Mutating a minibinder against a Morganellaceae aminotransferase-fold enzyme

Our target is a pyridoxal phosphate-dependent enzyme of the aminotransferase class I/II fold, from Morganellaceae.

Here is its sequence, which may represent a single domain: MTGIVREWLEQGEAEKLEQKKRRDAKARQKIVSRIFADLPHIAHPGGYFLWIPLPENVRCDAVISRLRAANIAVSPAESYAVTRDIPQAIRVAVSTLPYDDLESALMTVRDTIFYLMDL

We start from this 79-residue minibinder: PSEAYIQRRKRTMLPRLIEISKAHYAADDEADEKGYTDAERKKAENEAMLRVIDKYASDPSTGFTREQLLEAANILFFQ

Computed backbone of the complex, before any changes:
Amino acid sequence: MTGIVREWLEQGEAEKLEQKKRRDAKARQKIVSRIFADLPHIAHPGGYFLWIPLPENVRCDAVISRLRAANIAVSPAESYAVTRDIPQAIRVAVSTLPYDDLESALMTVRDTIFYLMDL
Amino acid sequence: PSEAYIQRRKRTMLPRLIEISKAHYAADDEADEKGYTDAERKKAENEAMLRVIDKYASDPSTGFTREQLLEAANILFFQ
Repeated sequence: MTGIVREWLEQGEAEKLEQKKRRDAKARQKIVSRIFADLPHIAHPGGYFLWIPLPENVRCDAVISRLRAANIAVSPAESYAVTRDIPQAIRVAVSTLPYDDLESALMTVRDTIFYLMDL
Repeated sequence: PSEAYIQRRKRTMLPRLIEISKAHYAADDEADEKGYTDAERKKAENEAMLRVIDKYASDPSTGFTREQLLEAANILFFQ
């Protein structure tokens, strides 16, 4: 196999993989937008992360603890130069689950935040 | 700075960040409708977000600089 032909095929495969990832990420972000239509959230349409700012009366550790009991792992969000200007939030990775499981997990995240907000 | 001041700034920054995200999504939807290339999509999305950032950077009531708004927006798009 010549190095030129292999290199051409590898470049084409990388471009196809990048396009497939973007389409997959967009599909996942559409699920996010639907489930979180009534809650503030910040995401990237071609990305695999979701930031959900928490209401002032909802503690990040309480959300994480309840979601862990439901076998859903989310992270506290960190911020840098403007940390004092961004409220507490959780960060959710949306890349790993099948779409039906992702939808169910996101509904559980949403319902947990609603529940803690109303306490 | 008092706790009340800190909480007020957080509440003021959050709507700006949400509007930046919404502008990003709207530009992405338009790019789909118009069949933009990847380069055209990226340009349109960046311009839409920058329009919101520049709108808020010109508002002296909160004291957020353009750089602070850019930094906050960049944090939210790390993967």

The site on the target is mostly loops, including I42 to P45 and E78 to P87. Its strands contribute W51 and R91, and a helical edge carries R22, K26 and Q29. Every structure and binding effect we discuss is computed, and none is measured. We compare each candidate with the baseline, the best design so far.

1. We begin with Q to W at position 79, the binder's last residue, where glutamine only grazes target F49 and R91. The mutation is predicted to be neutral, and the baseline stays. Tryptophan finds no lasting partner, which probably explains why its bulk matters so little.

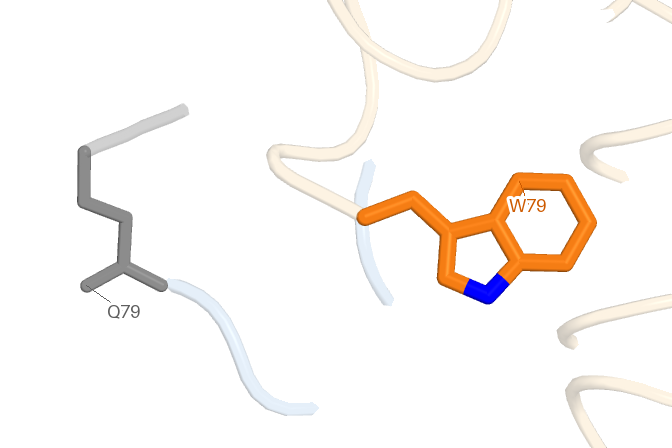
Q to W at position 79, with the old binder overlaid on the new pose, the old side chain gray and the new orange; target residues, elsewhere blue, are too distant to draw. Only one of the repeated predictions is pictured each time, with dashes for its possible hydrogen bonds; the text counts only contacts that most of the models share.

2. Next comes L to Y at position 17, in helix 1, where leucine rests against target I86. This candidate ranks worse. It has no reliable predicted placement, so contacts cannot tell us why.

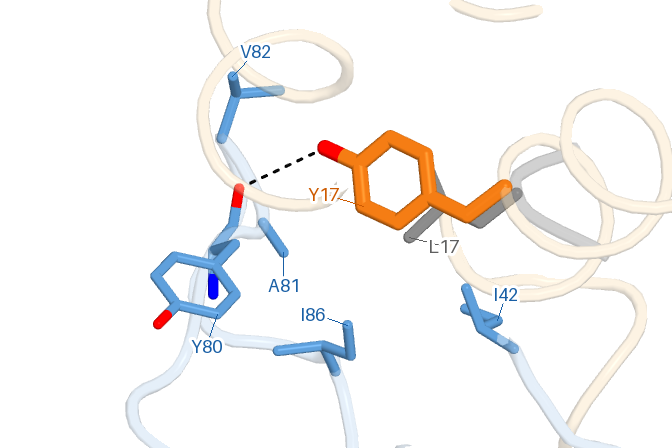
L to Y at position 17, with target I42, Y80, A81, V82 and I86.

3. Now we combine K to R at position 10, L to R at position 14 and Q to I at position 79. In helix 1, K10 lies along target R84 to P87 and L14 meets target P53 and P87; the terminal Q79 brushes target F49 and R91. The predicted effect is negative. The modelled arrangement is uncertain; a charge replacing leucine against prolines could be costly, but that mutation is not isolated.

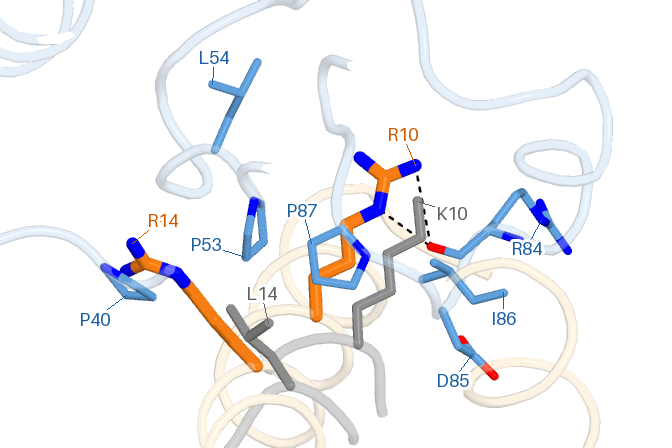
K to R at position 10 and L to R at position 14, with target residues including P53, D85, I86 and P87.

4. In helix 3 we try I to F at position 75, where isoleucine touches target Y80. This is predicted to improve binding and becomes the baseline. Phenylalanine keeps that contact and reaches target I86, suggesting that the ring covers more hydrophobic surface. Elsewhere, binder D32 gains a salt bridge to target R22 and binder L76 a backbone hydrogen bond to target H44, while binder Y25 loses its hydrogen bond to target Q29.

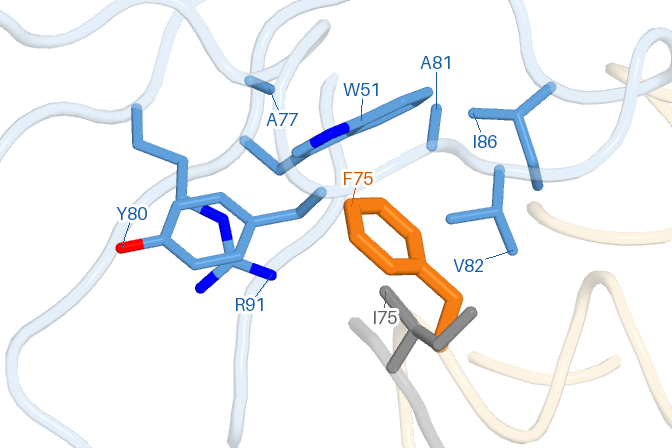
I to F at position 75, with target residues including W51, Y80, V82 and I86.

5. Nearby is A to Y at position 72, where alanine sits against target I86. We get a design expected to be a weaker binder. Tyrosine instead touches and hydrogen-bonds to target D85, while binder M13 loses that partner and binder R11 stops packing against target E56. The large ring may displace useful neighbors.

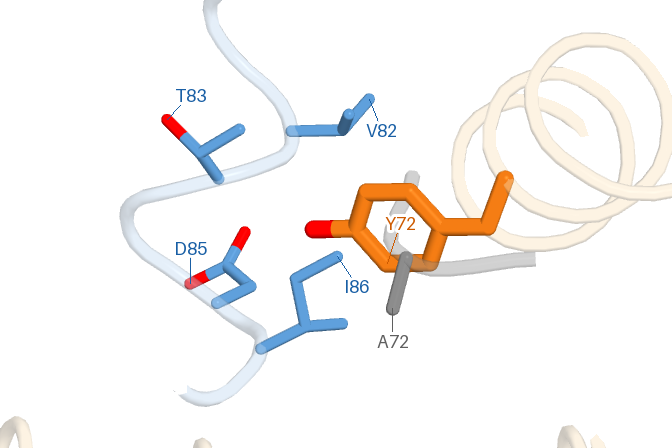
A to Y at position 72, with target V82, T83, D85 and I86.

6. This candidate carries P to A at position 15, Y to W at position 25 and T to S at position 37. Only Y25, in helix 1, has steady contacts, with target A43, H44 and P45. The design ranks far better, and all three mutations enter the baseline. Tryptophan spreads across target K26, Q29, H44 and P45 and hydrogen-bonds to the target's A43 backbone; binder D29 also pairs with target K26. The broader ring plausibly helps, and removing proline may steady the helix, but we cannot apportion credit.

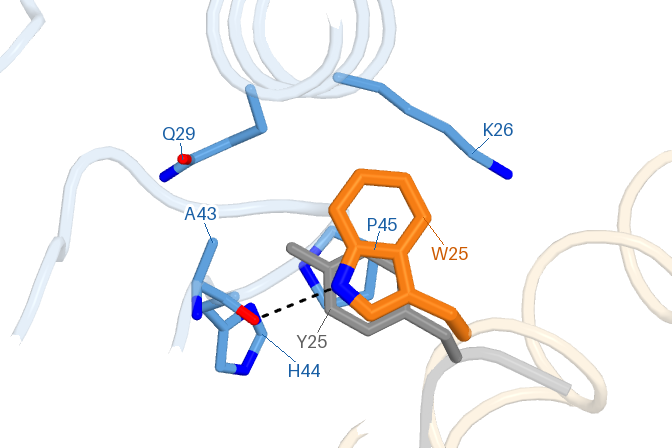
Y to W at position 25, with target K26, Q29, A43, H44 and P45.

7. Consider S to Q at position 21, where the helix 1 serine touches target I42. The mutation is predicted to be deleterious. Glutamine keeps that contact and adds hydrogen bonds to the backbone of target H41 and A43, yet binder L14 leaves target W51. Accommodating the longer chain may cost more than those bonds repay.

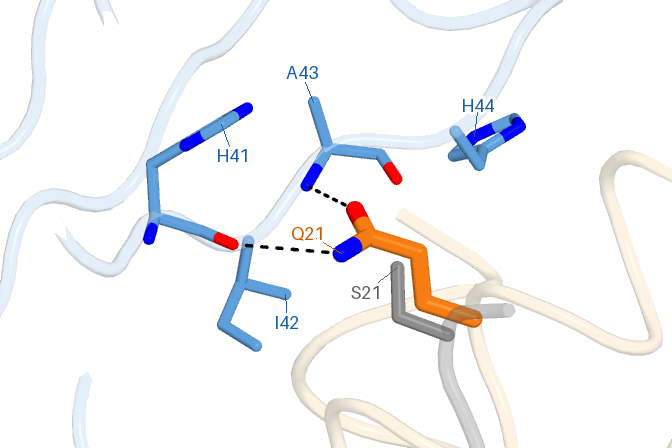
S to Q at position 21, with target H41, I42, A43 and H44.

8. Further along helix 1 is D to Q at position 29, where aspartate forms a salt bridge with target K26. The predicted effect is positive, giving a new baseline. Glutamine makes no stable contact, and binder F75 gains target S79. Meanwhile target K26 loses binder W25 and lies near the like-charged binder R41, so the contacts do not readily explain the gain.

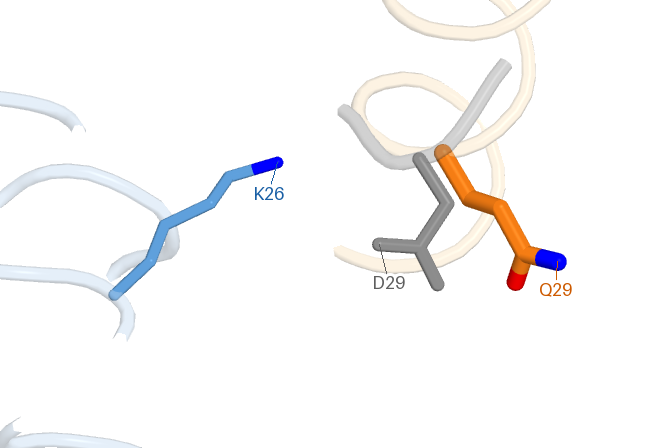
D to Q at position 29, with target K26.

9. What about H to F at position 24, where histidine lies against target H44 and P45? This ranks far worse. Phenylalanine keeps both partners, but binder S21 loses target I42, binder W25 stops packing against target A43, and binder D28 loses its bridge to target R22. Histidine's smaller, polar ring may seat helix 1 better.

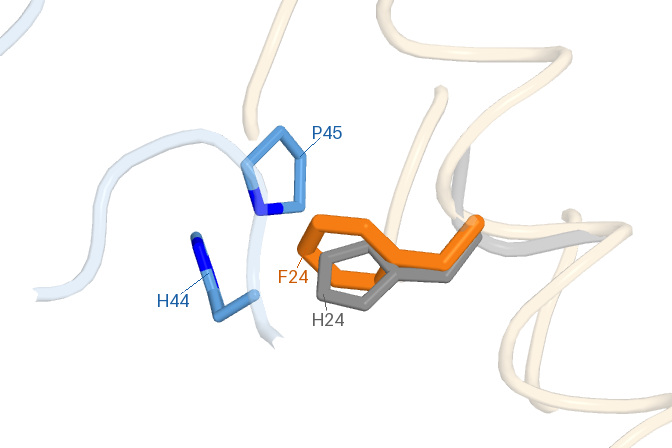
H to F at position 24, with target H44 and P45.

10. We now group S to Q at position 21, D to S at position 28 and D to Y at position 38. Binder S21 touches target I42, binder D28 bridges target R22 and K26 and meets target P45, and D38, in helix 2, has no regular partner. Together they are predicted to impair binding greatly. Glutamine contacts target I42 and A43 and tyrosine reaches target E15 and E18, but serine offers only a hydrogen bond to target R22. Lost charge pairing probably adds to the cost seen with glutamine alone.

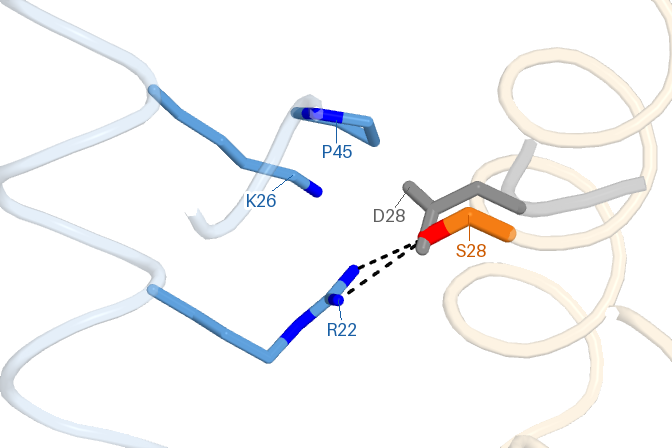
D to S at position 28, with target R22, K26 and P45.

11. On the current baseline we revisit A to Y at position 72, with alanine still against target I86. The candidate ranks worse. Tyrosine again meets target D85 instead, and binder D28 loses its bridge to target R22. Two backgrounds now suggest that room here is limited.

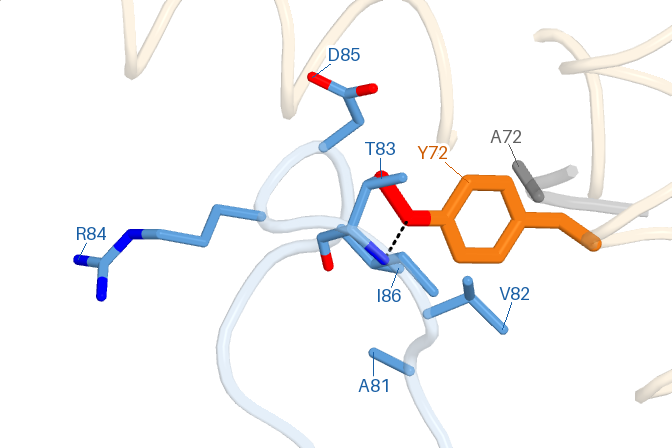
A to Y at position 72, with target A81 through I86.

12. Next we join H to F at position 24, D to S at position 28 and L to M at position 76. Binder H24 contacts target H44 and P45, binder D28 bridges target R22 and K26, and L76, in helix 3, nestles against target F49 and W51 with a backbone hydrogen bond to target H44. The predicted effect is strongly negative. Phenylalanine keeps its partners, serine retains only target P45, and methionine meets target I42, W51 and I86. The phenylalanine and lost bridges could account for this, leaving methionine's role unknown.

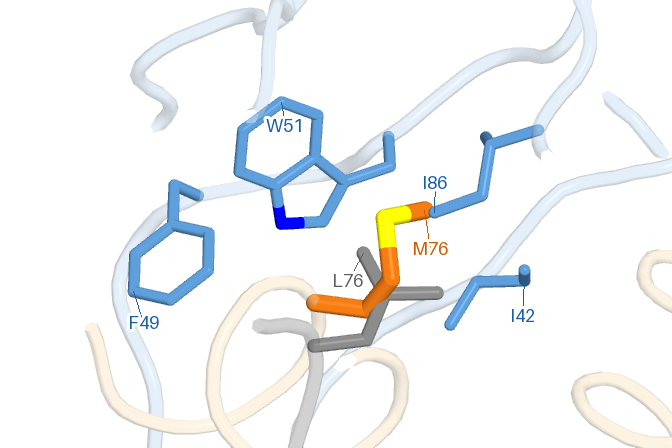
L to M at position 76, with target I42, F49, W51 and I86.

13. Here we have K to W at position 10, D to E at position 28 and E to D at position 71. The lysine lies along target D85 to P87, the aspartate pairs with target R22 and K26, and the helix 3 glutamate touches target A81 and V82. This is expected to be a much weaker binder. Without a trustworthy model of the complex, we cannot assign a cause.

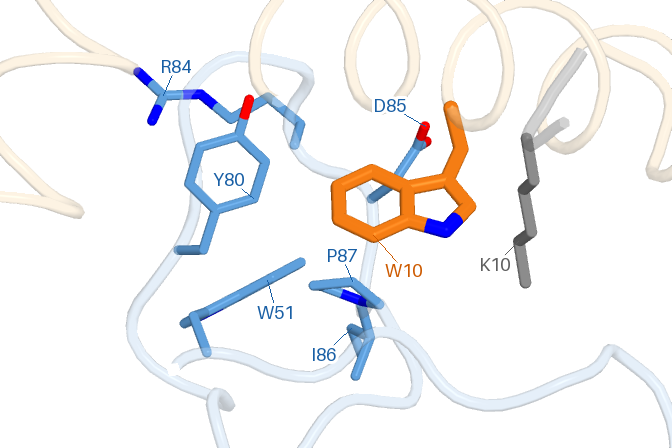
K to W at position 10, with target residues including R84, D85, I86 and P87.

14. Take L to E at position 76, where leucine contacts target F49, W51 and H44. The mutation is predicted to be highly deleterious. Glutamate holds no steady contact, probably because a carboxylate prefers water to this aromatic patch.

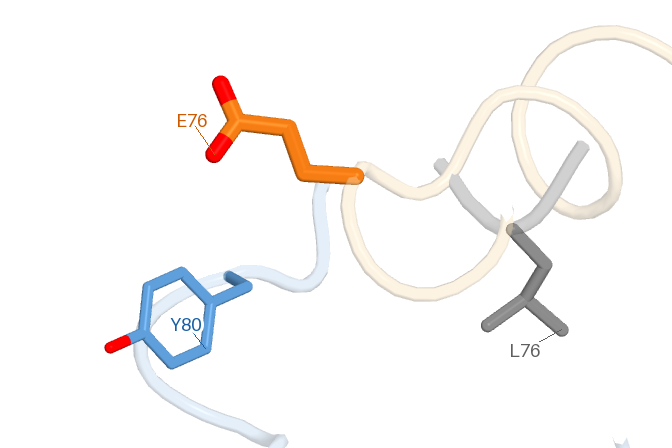
L to E at position 76, with the old binder overlaid on the new pose and target Y80 drawn.

15. Within helix 1 we make Q to R at position 7, R to K at position 9 and L to F at position 17. The original residues respectively touch target E56, bridge to target D85 and rest on target I86. The combination ranks far worse. Arginine gains a salt bridge to target E56, lysine meets target D85 without one, and phenylalanine adds target I42 and W51. Binder L14 loses target W51, so the ring may crowd its neighbor, though no mutation is isolated.

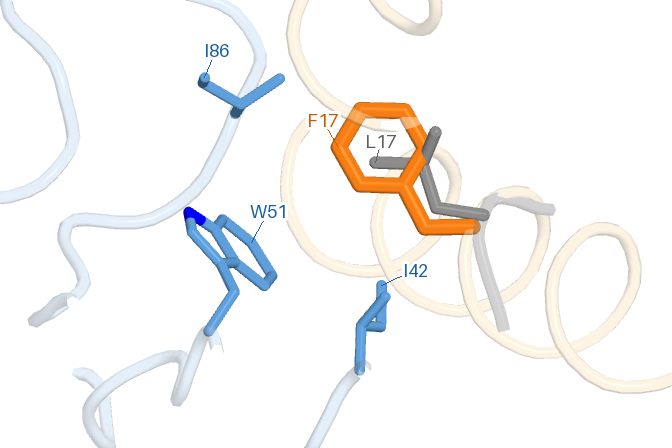
L to F at position 17, with target I42, W51 and I86.

16. Another candidate brings R to Y at position 11, I to L at position 18 and L to R at position 76. Binder R11 skims target E56, binder I18 skims target P40 and I42, and binder L76 occupies the target's F49 and W51 patch. Binding is predicted to be severely impaired. Tyrosine stays peripheral, the new leucine meets target I42, and arginine contacts target W51 and I86 while giving up target F49 and H44. Charge at position 76 is the likeliest cause, given the glutamate result.

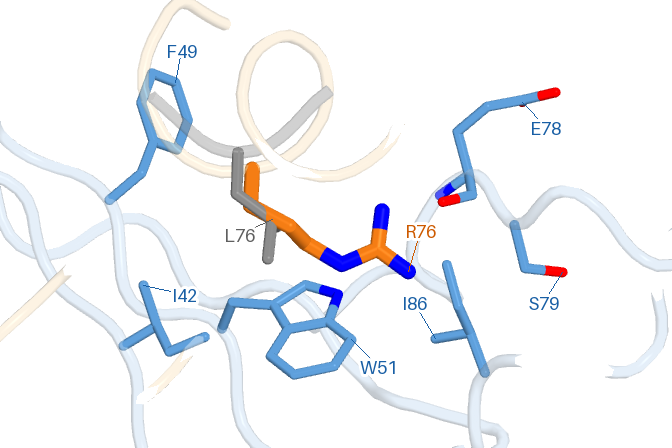
L to R at position 76, with target residues including I42, F49, W51 and I86.

17. We turn to L to R at position 17, where leucine leans on target I86. The design ranks far worse. Arginine touches target W51 and I86, while binder L76 loses target F49 and its hydrogen bond to target H44. A long, charged side chain among these hydrophobic groups probably disturbs helix 3.

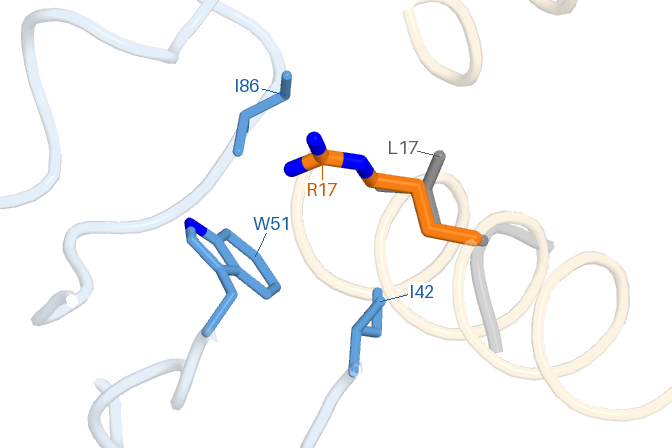
L to R at position 17, with target I42, W51 and I86.

The best design overall is candidate 8, which ranks far better than the start and has a confidently predicted interface. It carries A15, W25, Q29, S37 and F75.

Its sequence is: PSEAYIQRRKRTMLARLIEISKAHWAADQEADEKGYSDAERKKAENEAMLRVIDKYASDPSTGFTREQLLEAANFLFFQ

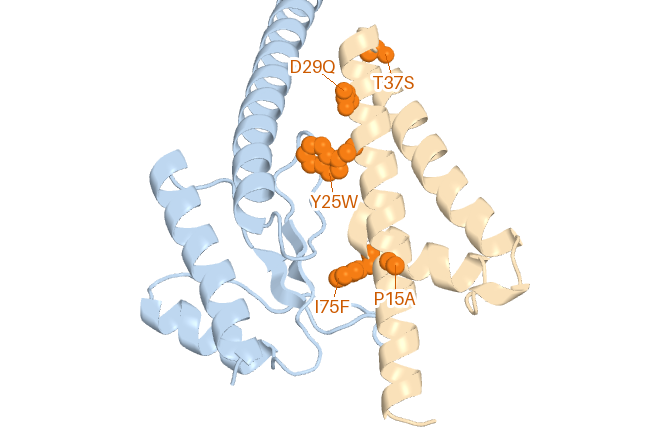
The final complex, with the target pale blue, the binder pale orange and side chains that differ from the start as orange spheres.

So what does this target want? Around target I42, F49, W51 and I86, the predictions favor hydrophobic side chains of fitting size: binder L14, L17 and L76, with a small A72 and an aromatic F75 alongside. At the target's I42 to P45 loop, they favor a compact S21, histidine at 24 and probably tryptophan at 25. Acidic binder D28 and D32 meet target R22 and K26, although neutral glutamine is preferred at 29, and binder R9 and K10 engage the target's D85 loop.

The predictions argue against charge at binder positions 17 and 76, tyrosine at 17 and 72, glutamine at 21 and phenylalanine at 24. More tentatively, they discourage replacing D28. A side chain that gains contacts can still rank worse, so we should always ask what its neighbors lose.